# Side-chain recognition between a nanobody and a bacterial endonuclease

The target was an endonuclease, or possibly one domain of it, from the bacterial candidate phyla. Its site ran from a strand, through a short acidic loop, onto a helix bearing both charged and nonpolar side chains, and included a stretch near the C terminus. The binder was a 118-residue nanobody. All structures and binding outcomes described here were predicted by computer, and none was measured.

Target sequence: MYYVYILRSGSNNKYYIGYTSDLNQRIKSHNSGRNKSTKVGIPWKVVHNEQFEDKKSAWLREKQIKDYKGGEAFKKLINGGVA

Starting nanobody: QVQLVETGGGLVQPGGSLKLSCAASGSISSDTIWGWYRQAPGKQRELVATMFGGGDTVSEDSVKGRFTISRDNAKNTVYLQMNSLKPEDTAVYYCNAKVVGPSPRNYWGQGTQVTVSS

Predicted complex (target, then binder):
């Protein structure tokens, strides 16, 4: 099982897009300060995730979401994902 | 709630063709991600093909050039055209629909058997 996820920073309101086979562990890792690319945005909250049974589809979906560049298609995914 | 029903499986000779259909019984958006997966006895379920919203596709290397995923939005149906079938294509084929948006939903069909044997 693979997860394509979008995080939103509570400190700078930026978004981070990734994929992983273990979503809970990955989110803890981002919020622990061990990931240089996301350290400055702690705390991170999951605002969207999608499940895939295969790595190939998950990888391409992550690339597709990154290619939205925060546009209309991206906004559709994260609307309603705020806690 | 969405239900998926696969049809079109059966017994075919090597080199033959089949077209699988997967009809959805609920409202499905055009940005839904459709997939076909297959599982042979004693093997893990594997990707056959995925179609993303906007029409981008990905497929397993062993089926490229032989299998084509397509959709008919008016009928809420996705297809898998299977050409040049080989005995190693024998499996149960599953339809998958991933409804995207702020509350994603993931739906599976019950599967349809495809057997390629002479």
């Amino acid at each position: 099982m693979y997860y394509v996820y979008i995080l939103r920073s509570g400190s700078n309101n930026k978004y981070y897009i990734g994929y992983t086979s273990d979503l809970n562990q990955r989110i803890k890792s981002h919020n622990s300060g061990r990931n240089k690319s996301t350290k400055v945005g702690i705390p991170w909250k999951v605002v969207h995730n999608e499940q895939f049974e295969d790595k190939k589809s998950a990888w391409l979906r992550e690339k597709q979401i990154k290619d939205y560049k925060g546009g209309e298609a991206f906004k559709k995914l994260i609307n309603g994902g705020v806690a | 709630q969405v239900q998926l029903v696969e049809t079109g499986g059966g017994l075919v000779q090597p080199g033959g063709s089949l077209k699988l259909s997967c009809a959805a019984s609920g409202s499905i958006s055009s940005d839904t991600i459709w997939g076909w997966y297959r599982q042979a006895p004693g093997k893990q379920r594997e990707l056959v093909a995925t179609m993303f919203g906007g029409g981008d596709t990905v497929s397993e290397d062993s089926v490229k050039g032989r299998f084509t995923i397509s959709r008919d939005n008016a009928k809420n149906t996705v297809y898998l055209q299977m050409n040049s079938l080989k005995p190693e294509d024998t499996a149960v084929y599953y339809c998958n629909a991933k409804v995207v948006g702020p509350s994603p939903r993931n739906y599976w069909g019950q599967g349809t058997q495809v057997t390629v044997s002479s």

Residues are numbered sequentially along each chain, without an antibody numbering scheme. Mutations always refer to the nanobody, and target residues are identified as such, since both proteins began with an F52. Each step was made from, and compared with, the reference: the best design up to that point, initially the starting nanobody.

## 1. I33S/P104I

The pair I33S/P104I was predicted to impair binding severely. In the reference, I33 of CDR1 lay against target F52 and R61, while P104 of CDR3 met target H48. The variant could not be placed reliably on the target. Serine may have left a nonpolar space unfilled, but the effects of the two mutations could not be separated.

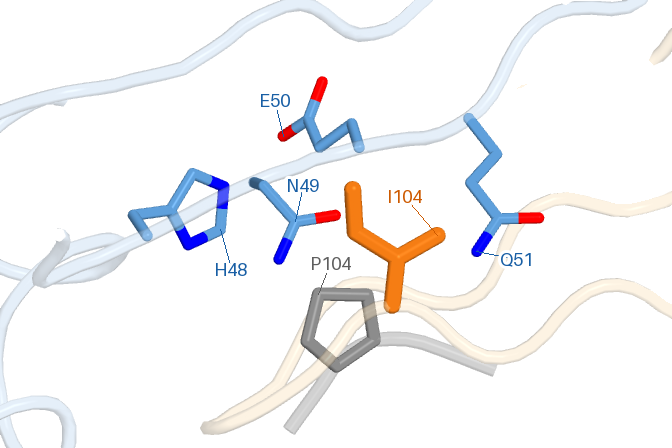
P104I near target H48, N49, E50 and Q51, overlaid on the earlier pose, with the old side chain gray, the new one orange and target residues blue. In every panel, a dashed line is a polar contact in that particular model; the discussion ignores those that don't recur across predictions.

## 2. G53M/P102S

Predicted binding was impaired by G53M/P102S. G53 in CDR2 had made no consistent contact, whereas P102 in CDR3 had rested against target N79 and G80. No dependable pose emerged. Glycine permits unusual backbone angles and proline restricts them, so either replacement could have disturbed a loop. The reference was unchanged.

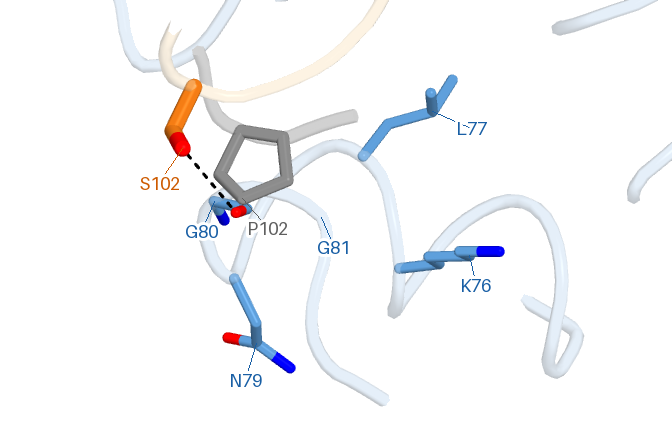
P102S beside target K76, L77, N79, G80 and G81.

## 3. I33L

On its own, I33L was predicted to impair binding greatly. Leucine matches isoleucine in size and hydrophobicity but branches one carbon farther from the backbone. The variant's placement was uncertain, so its contacts could not be read, but the result suggested that the fit against target F52 and R61 depended on shape as well as nonpolar volume.

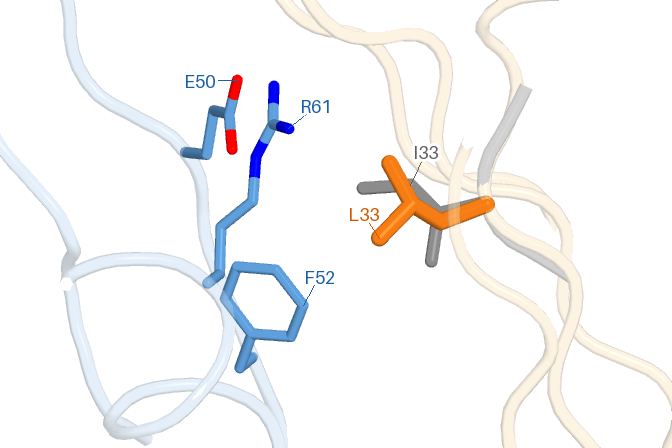
I33L overlaid on the earlier pose, with target E50, F52 and R61.

## 4. T50D

A large impairment of binding was predicted for T50D. The hydroxyl of T50, in CDR2, had formed a hydrogen bond with target S57, and the variant had no well-defined pose. Aspartate can accept hydrogen bonds but normally cannot donate them, and its charge is costly to bury. Either property could have been unsuitable against the target helix.

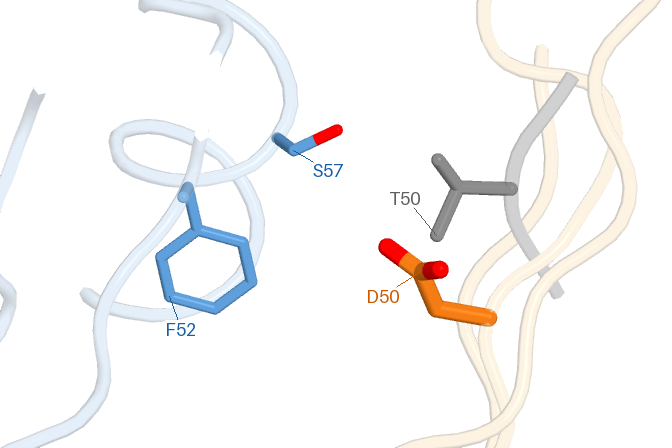
T50D beside target F52 and S57.

## 5. F52Y

F52Y, too, was predicted to impair binding sharply. The nanobody's F52, in CDR2, had spanned target S57, L60, R61 and Q64 along one face of the helix. With tyrosine, the complex could not be modelled confidently. The only addition was a hydroxyl at the ring's tip, which perhaps lacked room or a polar partner.

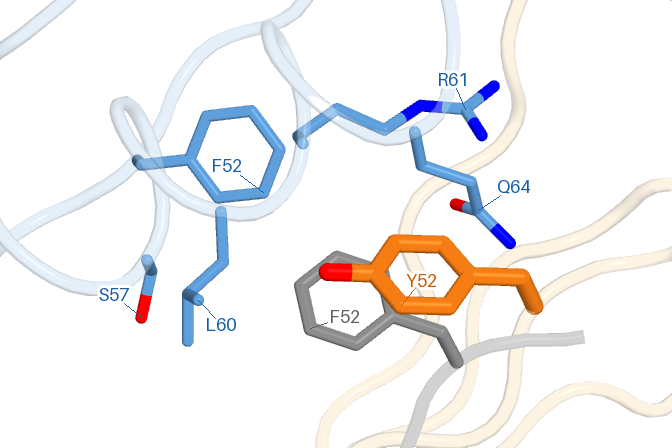
The nanobody's F52Y with target F52, S57, L60, R61 and Q64.

## 6. G101R

With G101R, predicted binding was heavily impaired. G101 in CDR3 had only grazed target H48, K76 and L77. No reliable arrangement was found for the variant, but a long, positively charged arginine could plausibly have crowded this spot or been repelled by target K76.

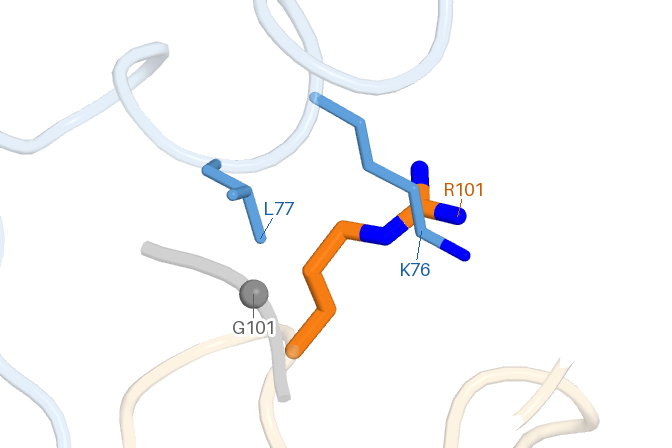
G101R overlaid on the earlier pose, beside target K76 and L77.

## 7. K98L

K98L was predicted to impair binding and was set aside. K98 in CDR3 had leaned on target F52, whereas the leucine met target S57 in a different pose of the nanobody. Lysine offers both a long hydrocarbon stem and a charged tip, and the tip may have mattered near the acidic target E53. The change of pose made a purely local explanation uncertain.

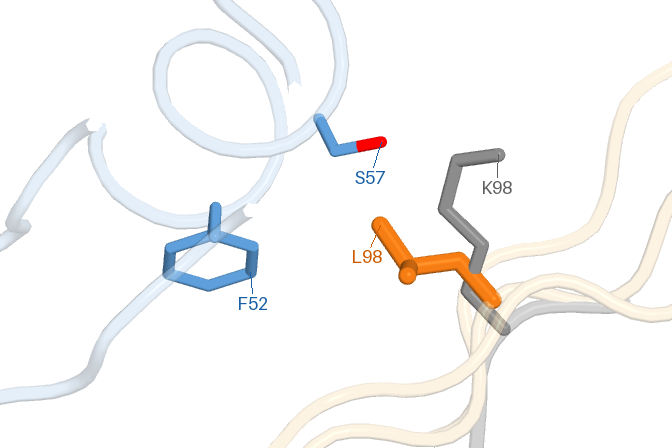
K98L with target F52 and S57, the old binder overlaid on the new pose.

## 8. P104F

P104F was predicted to improve binding, and the variant became the reference. Proline had contacted target H48, while phenylalanine lay farther along the strand, against target E50 and Q51. Although these residues have polar ends, their methylene groups can support a flat ring. The gain probably came from covering this surface, though removing proline may also have relaxed CDR3.

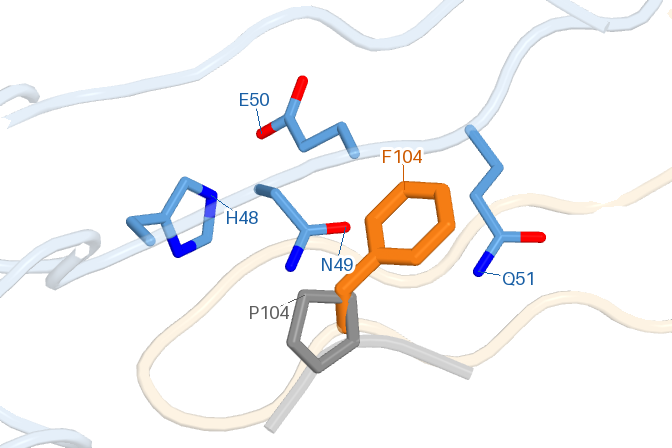
P104F alongside target H48, N49, E50 and Q51.

## 9. G101V/N106S

Adding G101V/N106S to the F104 reference was predicted to improve binding further, and both mutations were carried forward. Where glycine had made only glancing contact, V101 nestled against target K76, L77 and G81. Neighbouring V100 also gained contact with target E50 and L77.

There were polar losses. N106 in CDR3 had hydrogen-bonded to target E53, which serine merely brushed, and K98 lost a hydrogen bond to the backbone of target Q51. Better nonpolar contact around target L77 may have outweighed these costs, but neither mutation was tested alone.

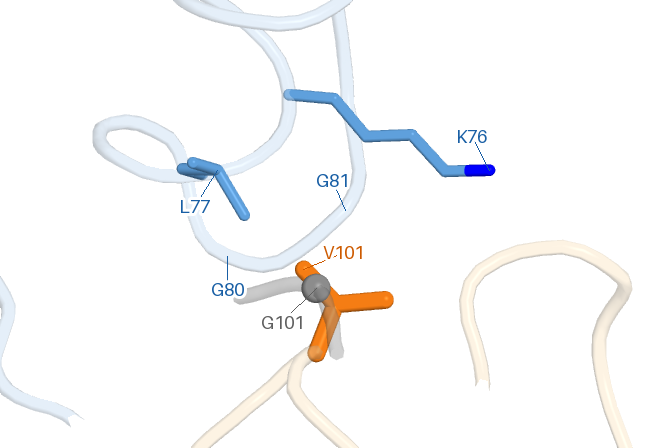
G101V among target K76, L77, G80 and G81.

## 10. I33Y

Against this reference, I33Y was predicted to impair binding substantially. Isoleucine had still been seated against target F52 and R61, and the tyrosine variant gave no trustworthy pose. A space that seemed sensitive even to leucine's branching was probably ill suited to a large, rigid ring.

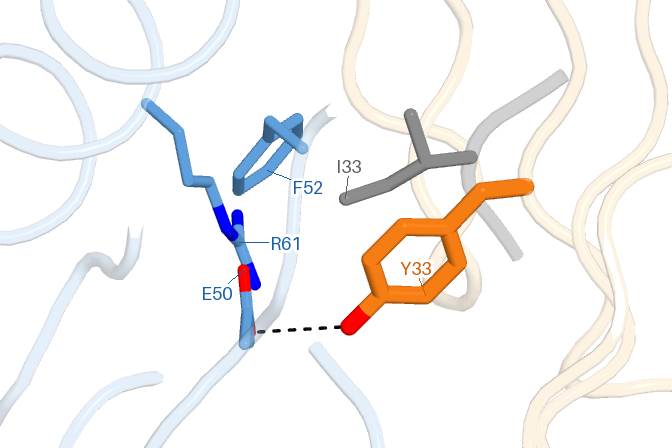
I33Y near target E50, F52 and R61.

## 11. F52N/F104P

A steep impairment of binding was predicted for F52N/F104P. The nanobody's F52 had been touching target F52, S57, L60 and R61. Asparagine instead contacted target L60 and Q64 and hydrogen-bonded to the L60 backbone. The restored P104 only skimmed target N49, giving up the ring's contact with target E50 and Q51.

Elsewhere, L47, T50 and D56 gained contacts with the target helix, but D31 lost its salt bridge to target K76 and Y37 lost its hold on target E53. The new contacts apparently could not make up for these losses. Because the pair reversed step 8, asparagine's own share was unclear.

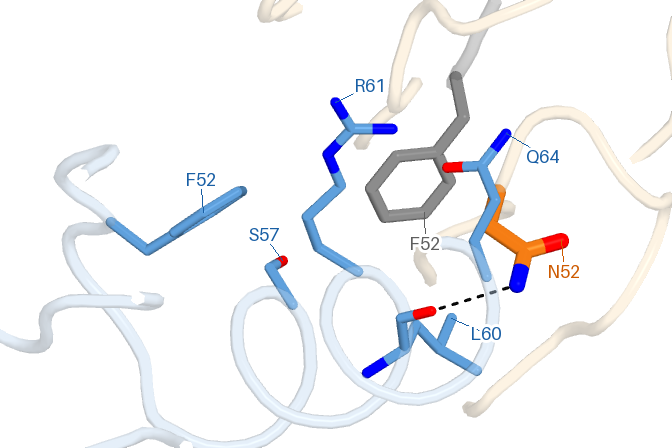
The nanobody's F52N with target F52, S57, L60, R61 and Q64.

## 12. D31K/V101A

D31K/V101A was predicted to impair binding drastically, and the variant's position on the target remained unresolved. D31 in CDR1 had formed a salt bridge with target K76, so lysine would have exchanged attraction for repulsion. Alanine would have offered less surface than valine to target K76, L77 and G81. Either or both could have been responsible.

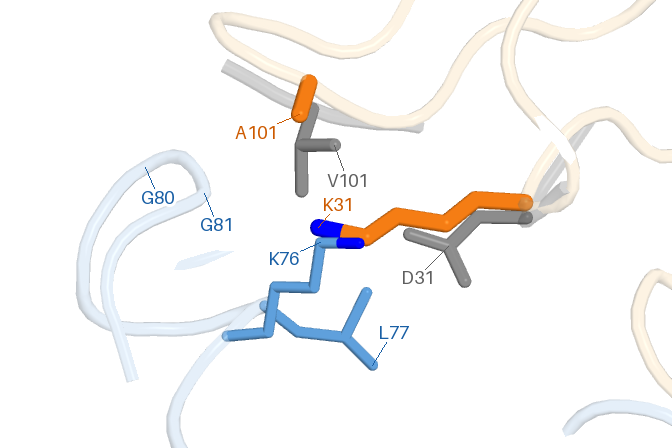
V101A and D31K overlaid on the earlier pose, with target K76, L77, G80 and G81.

## 13. F52P

The single mutation F52P was predicted to impair binding. Phenylalanine's broad contact with target F52, S57, L60 and R61 shrank to a faint touch on target Q64. The T50 hydrogen bond to target S57 and the D31 salt bridge to target K76 disappeared, and E60 replaced D61 as the partner of target K56. Proline was probably too short to cover the helix, and may also have distorted CDR2.

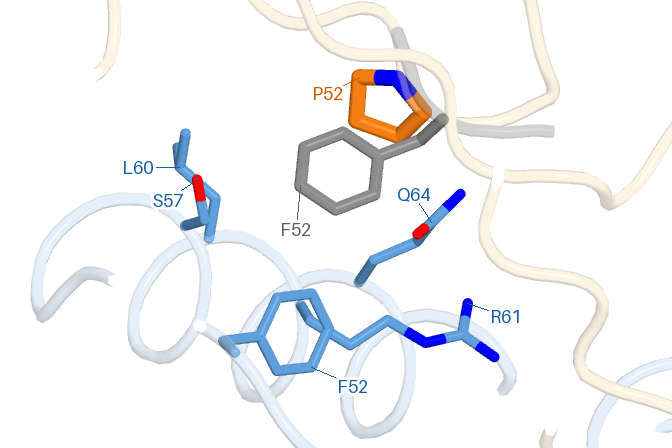
The nanobody's F52P with target F52, S57, L60, R61 and Q64.

## 14. I33F/F104K

Predicted binding was strongly impaired by I33F/F104K. The pair replaced the isoleucine against target F52 and R61 and the ring against target E50 and Q51, leaving no credible pose. Lysine might have paired with target E50, but any such benefit was not evident. The result agreed with the earlier sensitivity of position 33 without isolating it.

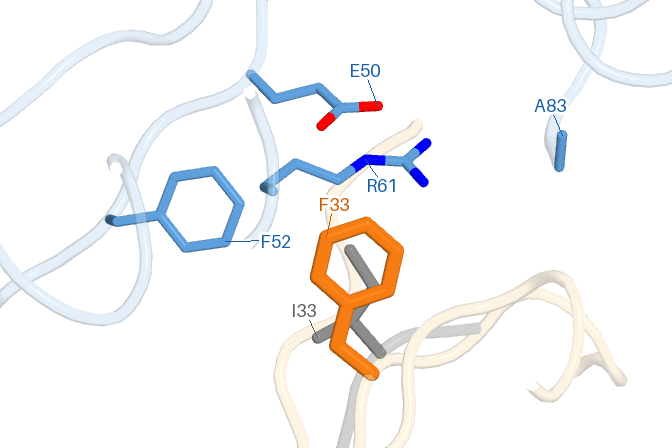
I33F near target E50, F52, R61 and A83.

## 15. F52L/F104I

F52L/F104I was predicted to impair binding by a wide margin. Branched aliphatic side chains replaced two rings, one facing the target helix and the other the strand, and the model settled on no convincing complex. Retaining hydrophobicity at both positions was thus insufficient, although either change in shape could have caused the loss.

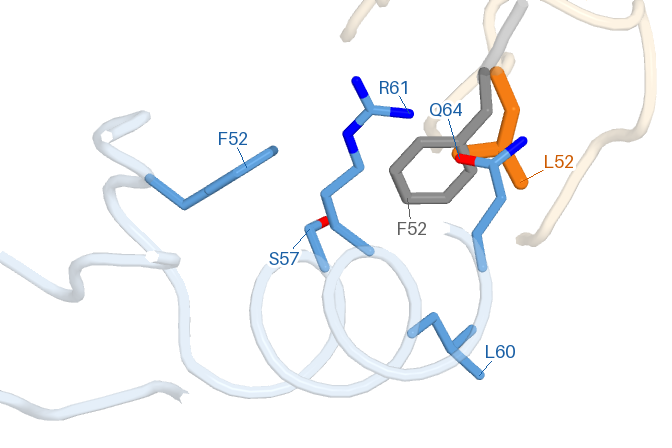
The nanobody's F52L overlaid on the earlier pose, with target F52, S57, L60, R61 and Q64.

## 16. D56E/N96G

For D56E/N96G, the prediction was badly impaired binding. D56 in CDR2 had lacked a regular partner, and the longer glutamate reached target Q64 with a hydrogen bond. However, glycine removed the slight contact of N96, at the base of CDR3, with target E53. Y37 also lost its hydrogen bond to target D54, and V100 its contact with target E50. N96 may have supported nearby structure, but the pair left this unproven.

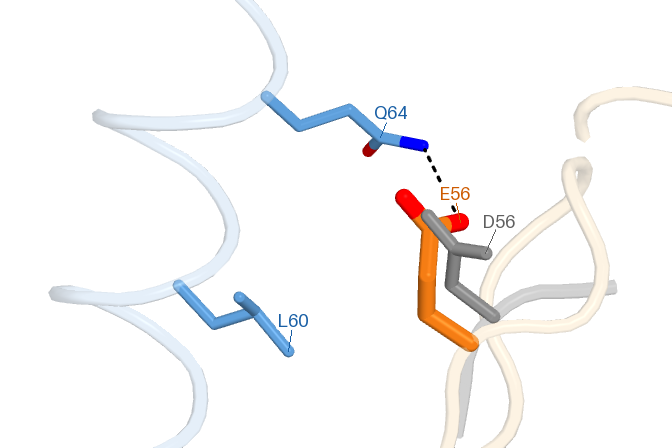
D56E beside target L60 and Q64.

## 17. V100I

V100I was predicted to leave binding essentially unchanged and was not retained. Valine in CDR3 had touched target E50 and L77, while isoleucine kept only E50. V101 also lost target L77, and P102 lost target G80. The extra carbon seemed to be accommodated by a shift of the loop, though the contacts did not explain why these losses cost so little.

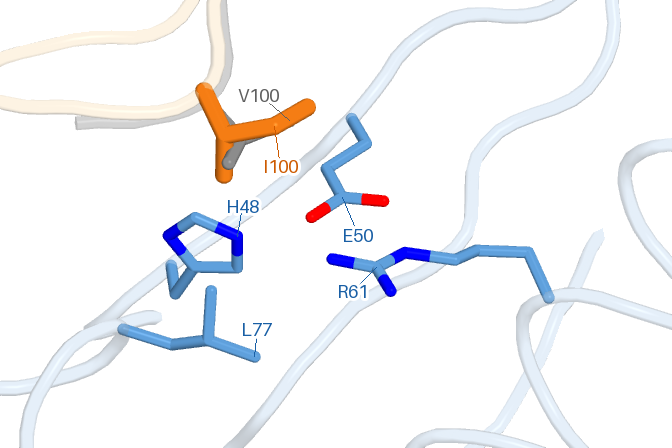
V100I among target H48, E50, R61 and L77.

## 18. F52M

F52M was predicted to improve binding and gave a new reference. Methionine kept the contacts with target S57, L60 and R61, gave up target F52 and reached target Q64. L47 gained contact with target K56, and D56 with target L60, although the D31 salt bridge to target K76 was lost. A long, unbranched nonpolar chain could presumably follow the helix more closely than a rigid ring, while providing reach that proline lacked.

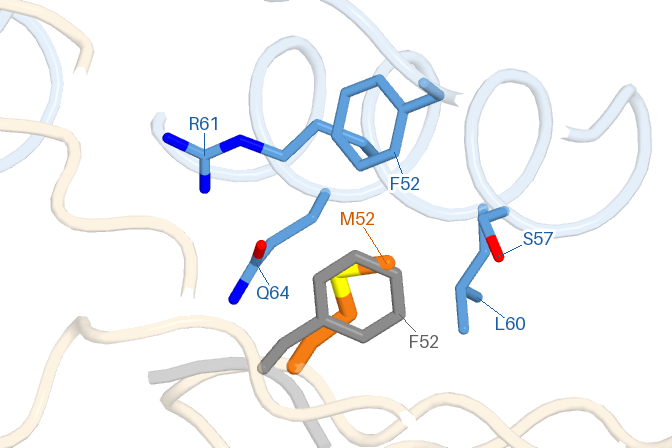
The nanobody's F52M with target F52, S57, L60, R61 and Q64.

## The resulting design and the target's preferences

The best design carried F52M/G101V/P104F/N106S. It was predicted to bind far better than the starting nanobody, with a confidently modelled interface.

Final nanobody: QVQLVETGGGLVQPGGSLKLSCAASGSISSDTIWGWYRQAPGKQRELVATMMGGGDTVSEDSVKGRFTISRDNAKNTVYLQMNSLKPEDTAVYYCNAKVVVPSFRSYWGQGTQVTVSS

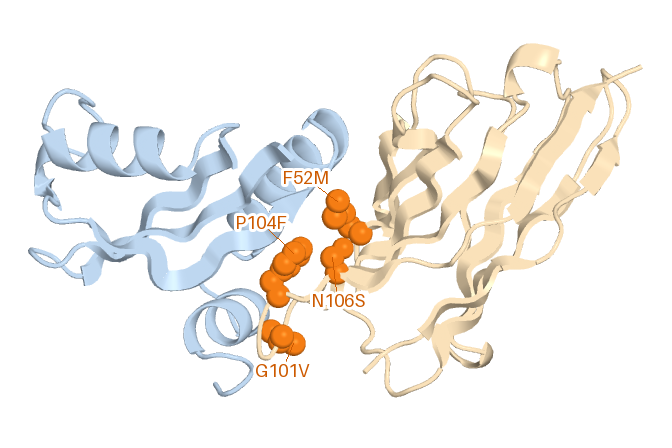
The whole final complex, with the target pale blue, the nanobody pale orange and the side chains that differ from the start as orange spheres.

The predictions favored closely fitted nonpolar side chains: isoleucine at 33 against target F52 and R61, flexible methionine at 52 along the helix, and phenylalanine at 104 over target E50 and Q51. Compact valines at 100 and 101 met target L77, although V101 was only assessed together with S106, and isoleucine was tolerated at 100.

Among polar contacts, the predictions favored neutral T50 opposite target S57, and K98, which rested on target F52 and formed a salt bridge with target E53. Y37 held the target's acidic loop, while S59 and D61 engaged target K56, but these positions were never varied. The D31 salt bridge appeared dispensable in the final design.

The predictions argued against leucine or tyrosine at 33, aspartate at 50, tyrosine or proline at 52, leucine at 98 and arginine at 101. Similar chemistry or an added hydrogen bond did not ensure better predicted binding, which seemed to depend on each side chain matching the shape of the surface beneath it.